# Substitutions in a minibinder against 4-oxalocrotonate tautomerase

The starting design was a 75-residue helical minibinder set against 4-oxalocrotonate tautomerase from Betaproteobacteria. All structures and binding outcomes here were computed, not measured.

Target sequence: MPMLNLELATAPSAPLARTLAATLRTLTAERLGKRPELTAVSLRFVDPAHWFVDGQSLTELGRPAALLVLRITEGSNTPEAIAAYLAAVHEALRAQLPDLHPVSYTVVDGVPASAWGWGGRTQASRRGSSA

Starting design: SEEEEDEELLEDFLDDFELFSKEQLEKQYELAKKDFEIYLKRLKKNGENDEKTKKYIRLTKIRLKAVEIQLKRKQ

The two are predicted to dock like this:
């Protein structure tokens, strides 16, 4: 049931987007135990000239960068599992973007079960029933 | 209550794992077992006042229970 928002500061590529969406779905299921058929990945290609690290654009640096924000229900994973997930995501991104800027962020954002959901229902409201 | 929260987590994990293959469930089991061992060692070092570590131990036990239930369903 996770929602993933991925921003990539690199030239748009449909094959890259498809590969990374599939990879992130797999990592999120395998590392964090999240339901694959309810895993949503929204990917955006961002202009490298409008993304800055230490005051320099990624165009000037000649490197791509990434931001991944993963939203999950808070308290469902341990800090150790989250740390391993961050490492796995960074390596998966580097496999596709070998020059990936090391200052690329992955955020695991835990949301109260009553404050988010899918299909117009909170995650909390789905407890005790088949979704 | 703490019992109600544990049941809610169990239901969430059972739902998360519902369509996992046996292989995927076995991986979840090994990851949870590894984490459980880490937290037991940390609690031993830090003592019974380490409420965060106690919470992670309980979380990991519930996760293991969910994996075991789903593995039995695959038998």
């Amino acid at each position: 049931m996770p929602m993933l928002n991925l921003e990539l500061a690199t030239a748009p590529s449909a094959p890259l987007a498809r590969t990374l969406a599939a990879t992130l779905r797999t990592l999120t299921a395998e590392r964090l135990g999240k339901r694959p058929e309810l895993t949503a990945v929204s990917l955006r290609f961002v202009d490298p000239a409008h993304w800055f690290v230490d005051g320099q654009s990624l165009t000037e640096l000649g490197r791509p960068a990434a931001l991944l924000v993963l939203r999950i229900t808070e308290g469902s994973n341990t800090p150790e599992a989250i740390a391993a997930y961050l490492a796995a995501v960074h390596e998966a991104l580097r496999a596709q973007l070998p020059d990936l800027h090391p200052v690329s962020y992955t955020v695991v954002d835990g949301v109260p079960a009553s404050a988010w959901g899918w299909g117009g229902r909170t995650q909390a409201s789905r407890r005790g029933s088949s979704a | 209550s703490e019992e109600e929260e544990d049941e809610e987590l169990l239901e969430d994990f059972l739902d998360d794992f519902e369509l996992f293959s046996k292989e995927q469930l076995e991986k979840q089991y090994e990851l949870a077992k590894k984490d459980f061992e880490i937290y037991l060692k940390r609690l031993k070092k830090n003592g019974e006042n380490d409420e965060k570590t106690k919470k992670y131990i309980r979380l990991t036990k519930i996760r293991l229970k969910a994996v075991e239930i789903q593995l039995k369903r695959k038998q």

The binder's first helix formed salt bridges with target Arg35 and Arg127, and the following loop laid Phe20 across the target's Ala29 to Pro36 stretch. Helices 2 and 3 met the target's Ser76 to Glu80 segment.

## 1. Leu9 to Glu and Phe17 to Arg

In helix 1, Leu9 grazed target Gly75 and Phe17 rested on target Gly33. My read of the prediction was a large loss in affinity. The mutant could not be placed reliably, perhaps because one or both sites tolerated charge poorly. The starting design remained the current lead.

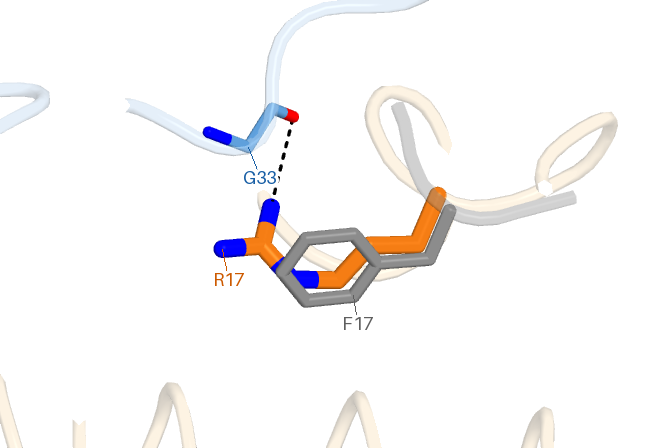
Phe17 to Arg beside target Gly33, with the old side chain gray, the new one orange and the target blue. In every panel, a dashed line is a polar contact in that particular model; the discussion ignores those that don't recur across predictions.

## 2. Glu11 to Phe

Glu11, in helix 1, hydrogen-bonded to the backbone of target Gly128. Once Phe was introduced, the design became a tighter predicted binder and the current lead. The ring packed against target Arg126, Arg127 and Ser130, plausibly exploiting the arginines' long aliphatic stems. Binder Asp12 also gained a hydrogen bond to target Gln123, and binder Asp16 reached target Lys34.

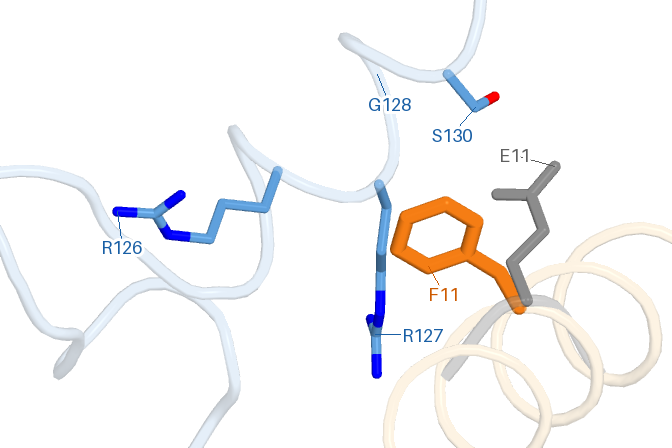
Glu11 to Phe with target Arg126, Arg127, Gly128 and Ser130.

## 3. Leu19 to Phe

Loop residue Leu19 lay against target Glu37. For predicted binding, Phe was neutral and was not kept. It added contact with target Arg35, apparently to little benefit.

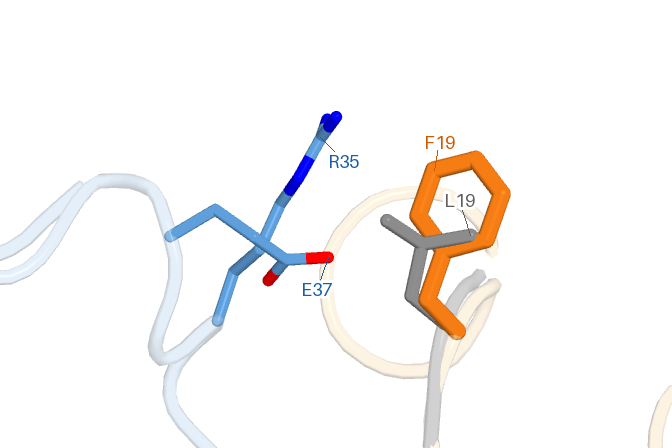
Leu19 to Phe with target Arg35 and Glu37.

## 4. Asp12 to Trp and Leu19 to His

Asp12 hydrogen-bonded to target Gln123 and paired with Arg127, while Leu19 touched target Glu37. This mutant was predicted to bind far worse. Trp12 replaced those polar bonds with packing against target Met1, Gln123 and Arg127, and His19 scarcely reached Glu37. Salt bridges to target Arg35 and Glu30 also disappeared. Lost charge pairing may explain the drop, though neither substitution was tested alone.

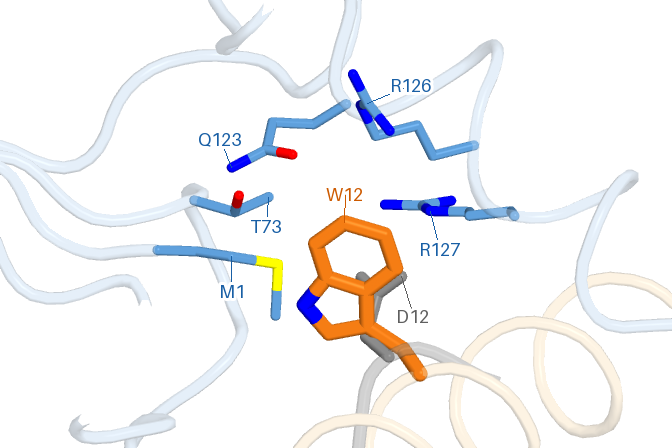
Asp12 to Trp with target Met1, Gln123 and Arg127.

## 5. Arg63 to Glu

Arg63, in helix 3, hydrogen-bonded to the backbone of target Ser76, close to the target's positive Lys34. With Glu in place, modelled binding was greatly reduced. No dependable pose emerged. An acid might have suited Lys34, but Glu cannot donate that hydrogen bond, which presumably mattered more.

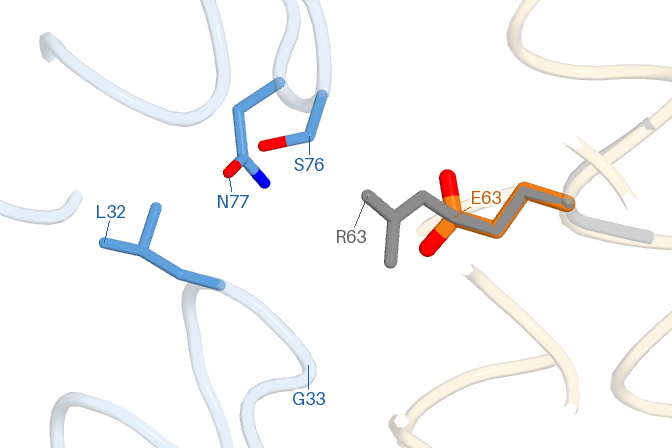
Arg63 to Glu with target Leu32, Gly33, Ser76 and Asn77.

## 6. Phe17 to His

Phe17 covered target Gly33. In the computed complex, His was an affinity-reducing change. It still packed there and even added a hydrogen bond to the glycine's backbone, suggesting that the site valued hydrophobic cover above a polar bond.

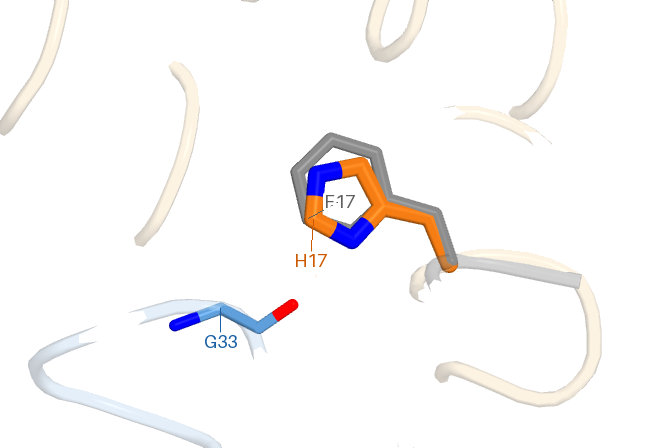
Phe17 to His with target Gly33.

## 7. Phe20 to Glu and Tyr39 to Phe

Phe20 contacted target Ala29, Gly33, Lys34 and Pro36, while Tyr39 in helix 2 hydrogen-bonded to target Thr78 and Glu80. I read this prediction as a large loss in affinity. The mutant had no trustworthy placement. A charge on a nonpolar patch, the missing tyrosine hydroxyl or both could have been responsible.

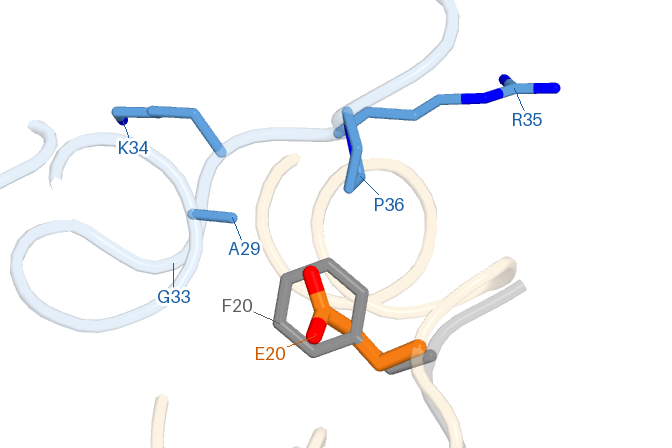
Phe20 to Glu, overlaid on the earlier design's pose, with target Ala29 and Gly33 to Pro36.

## 8. Asp15 to Tyr

Asp15, in helix 1, formed a salt bridge with target Arg35. Once Tyr was introduced, predicted binding became neither tighter nor weaker, and the current lead stood. Tyr15 packed against target Met1, Arg35 and Leu38, with a backbone hydrogen bond to Arg35. This probably offset losing the salt bridge and contacts with target Gln123, Glu37 and Thr78.

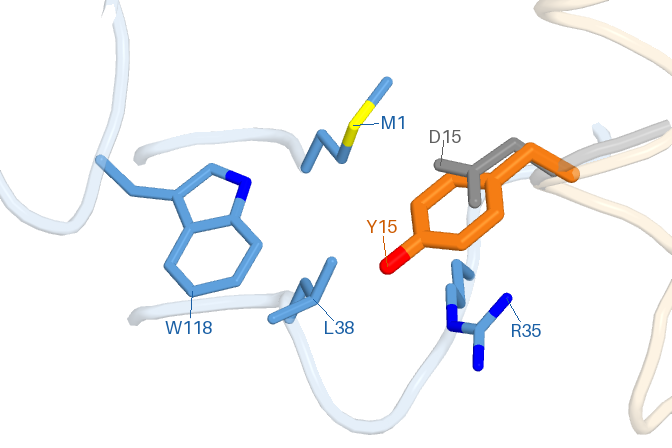
Asp15 to Tyr with target Met1, Arg35, Leu38 and Trp118.

## 9. Leu59 to Thr

Leu59, in helix 3, nestled against target Ser76, Asn77 and Thr78. For modelled binding, Thr was detrimental. It only brushed target Gly75 and Ser76, and was likely too short or too polar to replace leucine.

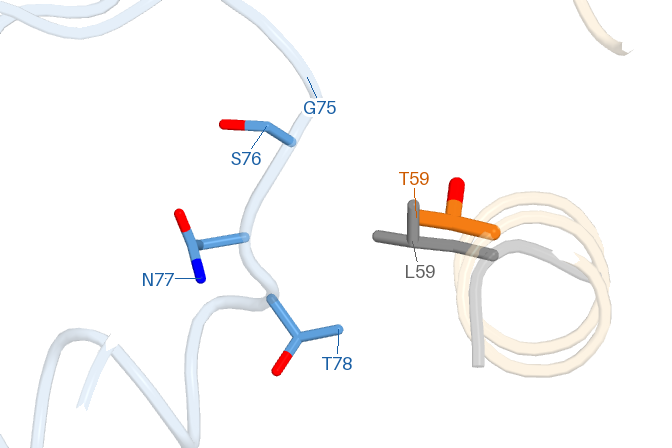
Leu59 to Thr with target Gly75 to Thr78.

## 10. Lys27 to Phe and Asp35 to Asn

In helix 2, Lys27 paired with target Glu30 and Asp35 hydrogen-bonded to target Thr78. With both substitutions made, the binder was expected to bind worse. Phe27 leaned on Glu30 without a complementary charge, and Asn35 held no stable contact. Either lost polar bond could have contributed.

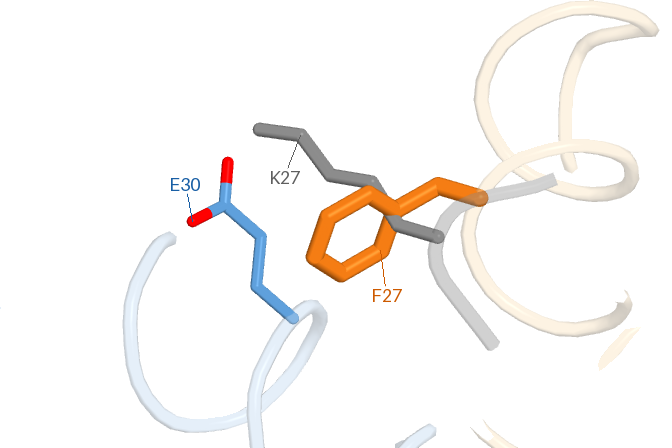
Lys27 to Phe with target Glu30.

## 11. Phe17 to Thr and Tyr56 to Arg

Phe17 sat on target Gly33, and Tyr56 in helix 3 on target Thr78 and Pro79. With this pair applied, predicted binding was reduced. Arg56 kept those contacts and added a salt bridge to target Glu80, but Thr17 hardly reached Gly33. Given the His17 result, I suspected position 17, without being able to separate the two.

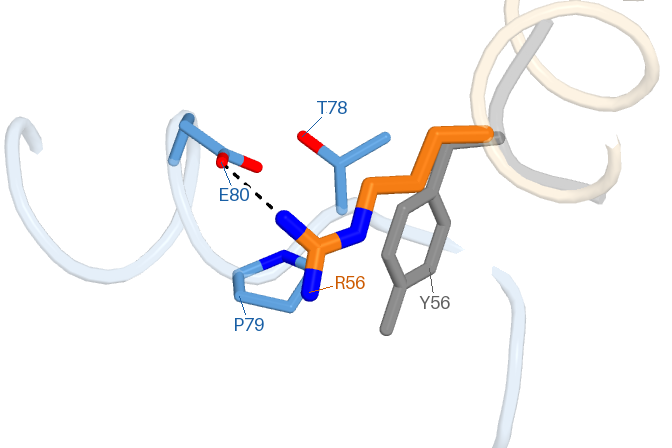
Tyr56 to Arg with target Thr78, Pro79 and Glu80.

## 12. Leu59 to Phe

Leu59 packed along target Ser76 to Thr78. In the modelled complex, Phe was an affinity-reducing substitution. It touched the same residues, but helix 1 lost contacts with target Ser76, Lys34 and Gln123. The larger ring may have nudged the binder out of position.

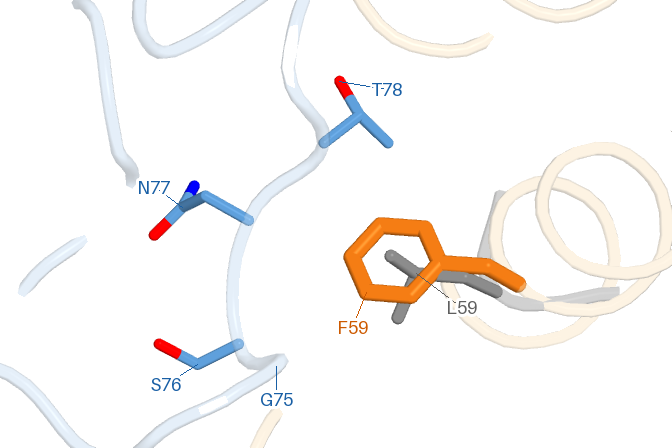
Leu59 to Phe with target Gly75 to Thr78.

## 13. Asp15 to Gly

Asp15 paired with target Arg35. My read on Gly was a predicted loss in affinity. A backbone hydrogen bond replaced the salt bridge, and binder Asp12 lost its bond to target Gln123. Unlike Tyr, Gly offered no side chain in compensation, and it may also have loosened the helix.

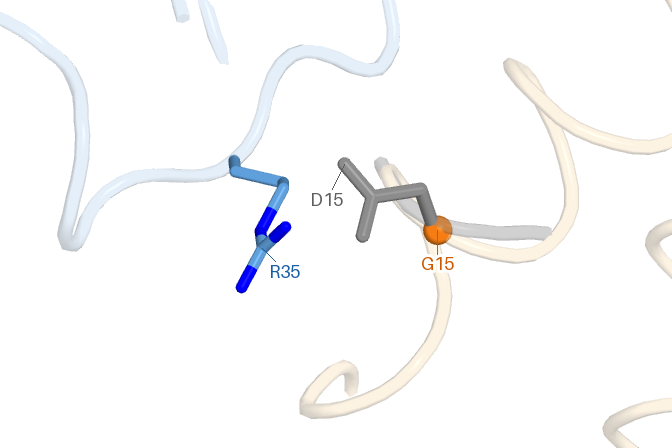
Asp15 to Gly with target Arg35.

## 14. Phe20 to Met and Tyr39 to Trp

Phe20 covered the patch around target Gly33, and Tyr39 bonded to target Thr78 and Glu80. With both introduced, computed binding was about the same, so neither was kept. Met20 touched only Gly33, while Trp39 packed against target Pro79 and Glu80 and hydrogen-bonded to the latter. Both may have been tolerated, or their effects may have cancelled.

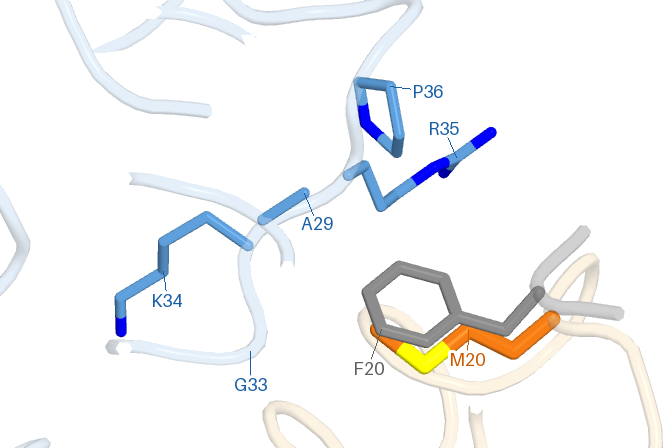
Phe20 to Met with target Ala29 and Gly33 to Pro36.

## 15. Leu59 to Asp

Leu59 lay against the target's Ser76 to Thr78 loop. As far as predicted binding went, Asp was detrimental. It merely grazed target Gly75, and binder Tyr56 lost target Thr78. As with Thr, a short polar side chain seemed unable to supply the packing.

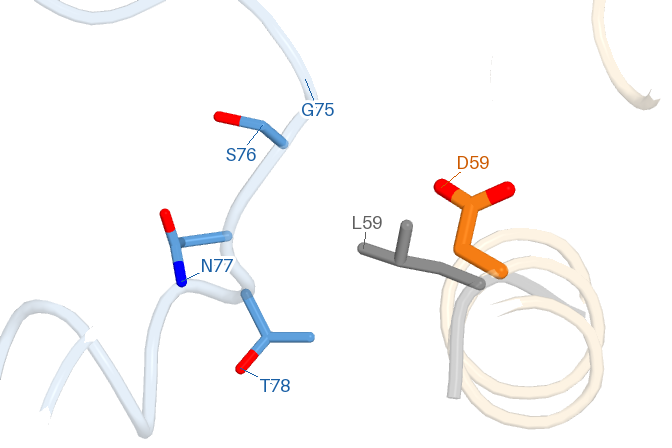
Leu59 to Asp with target Gly75 to Thr78.

## 16. Phe17 to Leu

Phe17 rested on target Gly33. The Leu mutant was predicted to bind about equally well and was not kept. It made only slight contact with Gly33, and binder Lys27 lost its salt bridge. Set beside His17, this suggested that hydrophobicity mattered more than a ring.

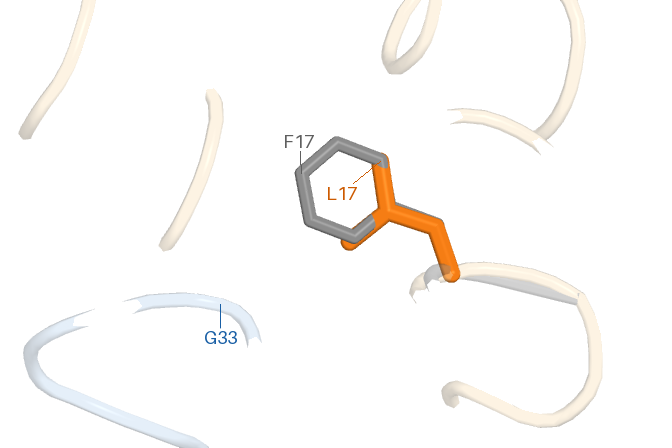
Phe17 to Leu with target Gly33.

## 17. Glu8 to Asp and Leu9 to Phe

In helix 1, Glu8 paired with target Arg127, and Leu9 skimmed target Gly75 and Ser76. With both applied, predicted binding was enhanced, making this the current lead. Asp8 preserved the salt bridge, while Phe9 settled onto Gly75 and Ser76. Fuller packing against these small residues was a plausible cause, although neither substitution was isolated.

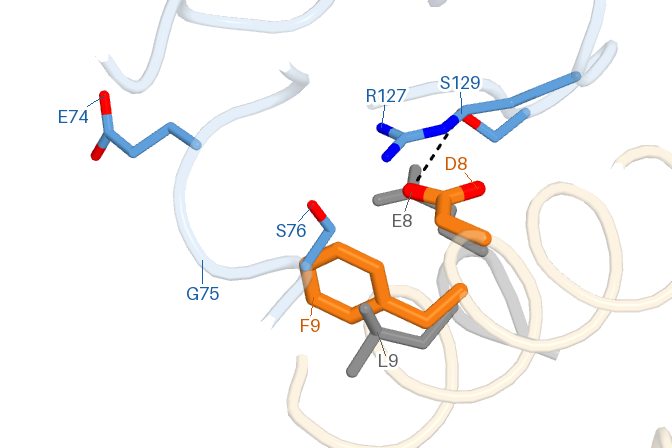
Leu9 to Phe and Glu8 to Asp with target Gly75, Ser76 and Arg127.

## 18. Tyr56 to Val and Arg63 to Phe

Tyr56 touched target Pro79, and Arg63 bonded to the backbone of target Ser76. In the computed complex, this pair was strongly affinity-reducing. Val56 contacted target Thr78 instead, and Phe63 just reached target Leu32. Losing the backbone bond would fit the Glu63 result, though Val56 may have contributed.

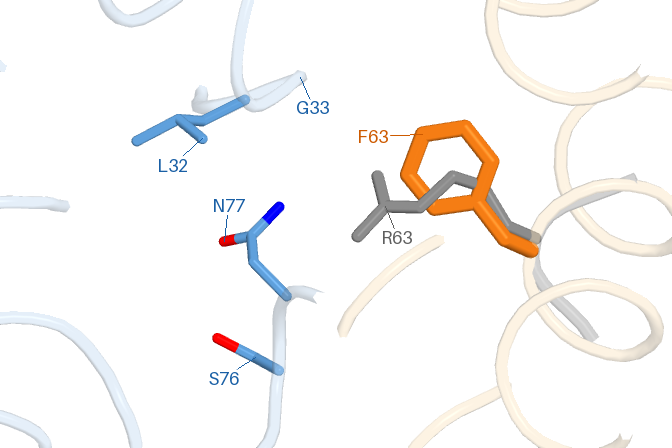
Arg63 to Phe with target Leu32, Gly33, Ser76 and Asn77.

## The final design

The best design was mutant 17, carrying Glu8 to Asp, Leu9 to Phe and Glu11 to Phe. It was predicted to bind far better than the start, with a confidently modelled interface.

Final sequence: SEEEEDEDFLFDFLDDFELFSKEQLEKQYELAKKDFEIYLKRLKKNGENDEKTKKYIRLTKIRLKAVEIQLKRKQ

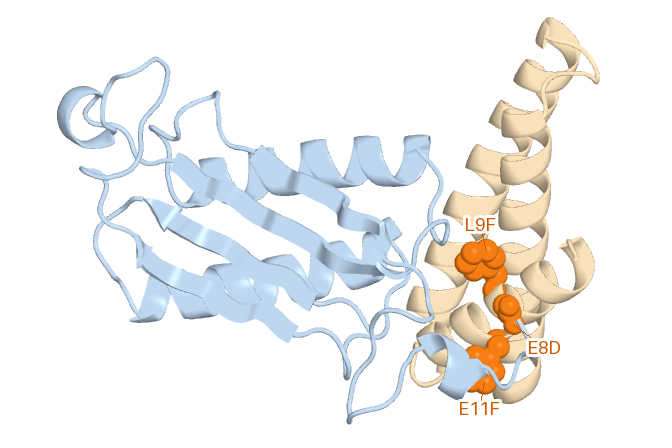
The final complex, with the target pale blue, the binder pale orange and the substituted side chains as orange spheres.

## What this target wants

The predictions favored a first helix that mixed aromatic and acidic side chains. Phe11 against target Arg126 and Arg127 was the only gain traced to a single substitution, while Phe9 helped in combination with Asp8. Acids at binder positions 8, 12 and 15 met target arginines, though Tyr could stand in at 15.

Elsewhere on the binder, they favored Phe or Leu at 17, a medium-sized hydrophobic Leu at 59, and Arg63 reaching the target backbone. Paired substitutions suggested, less firmly, a nonpolar residue at 20 and an aromatic hydrogen-bond donor at 39.

They argued against polar residues at 17, Gly at 15, short polar or bulky aromatic residues at 59, and Glu at 63. Added contacts often brought no predicted gain when existing ones were lost.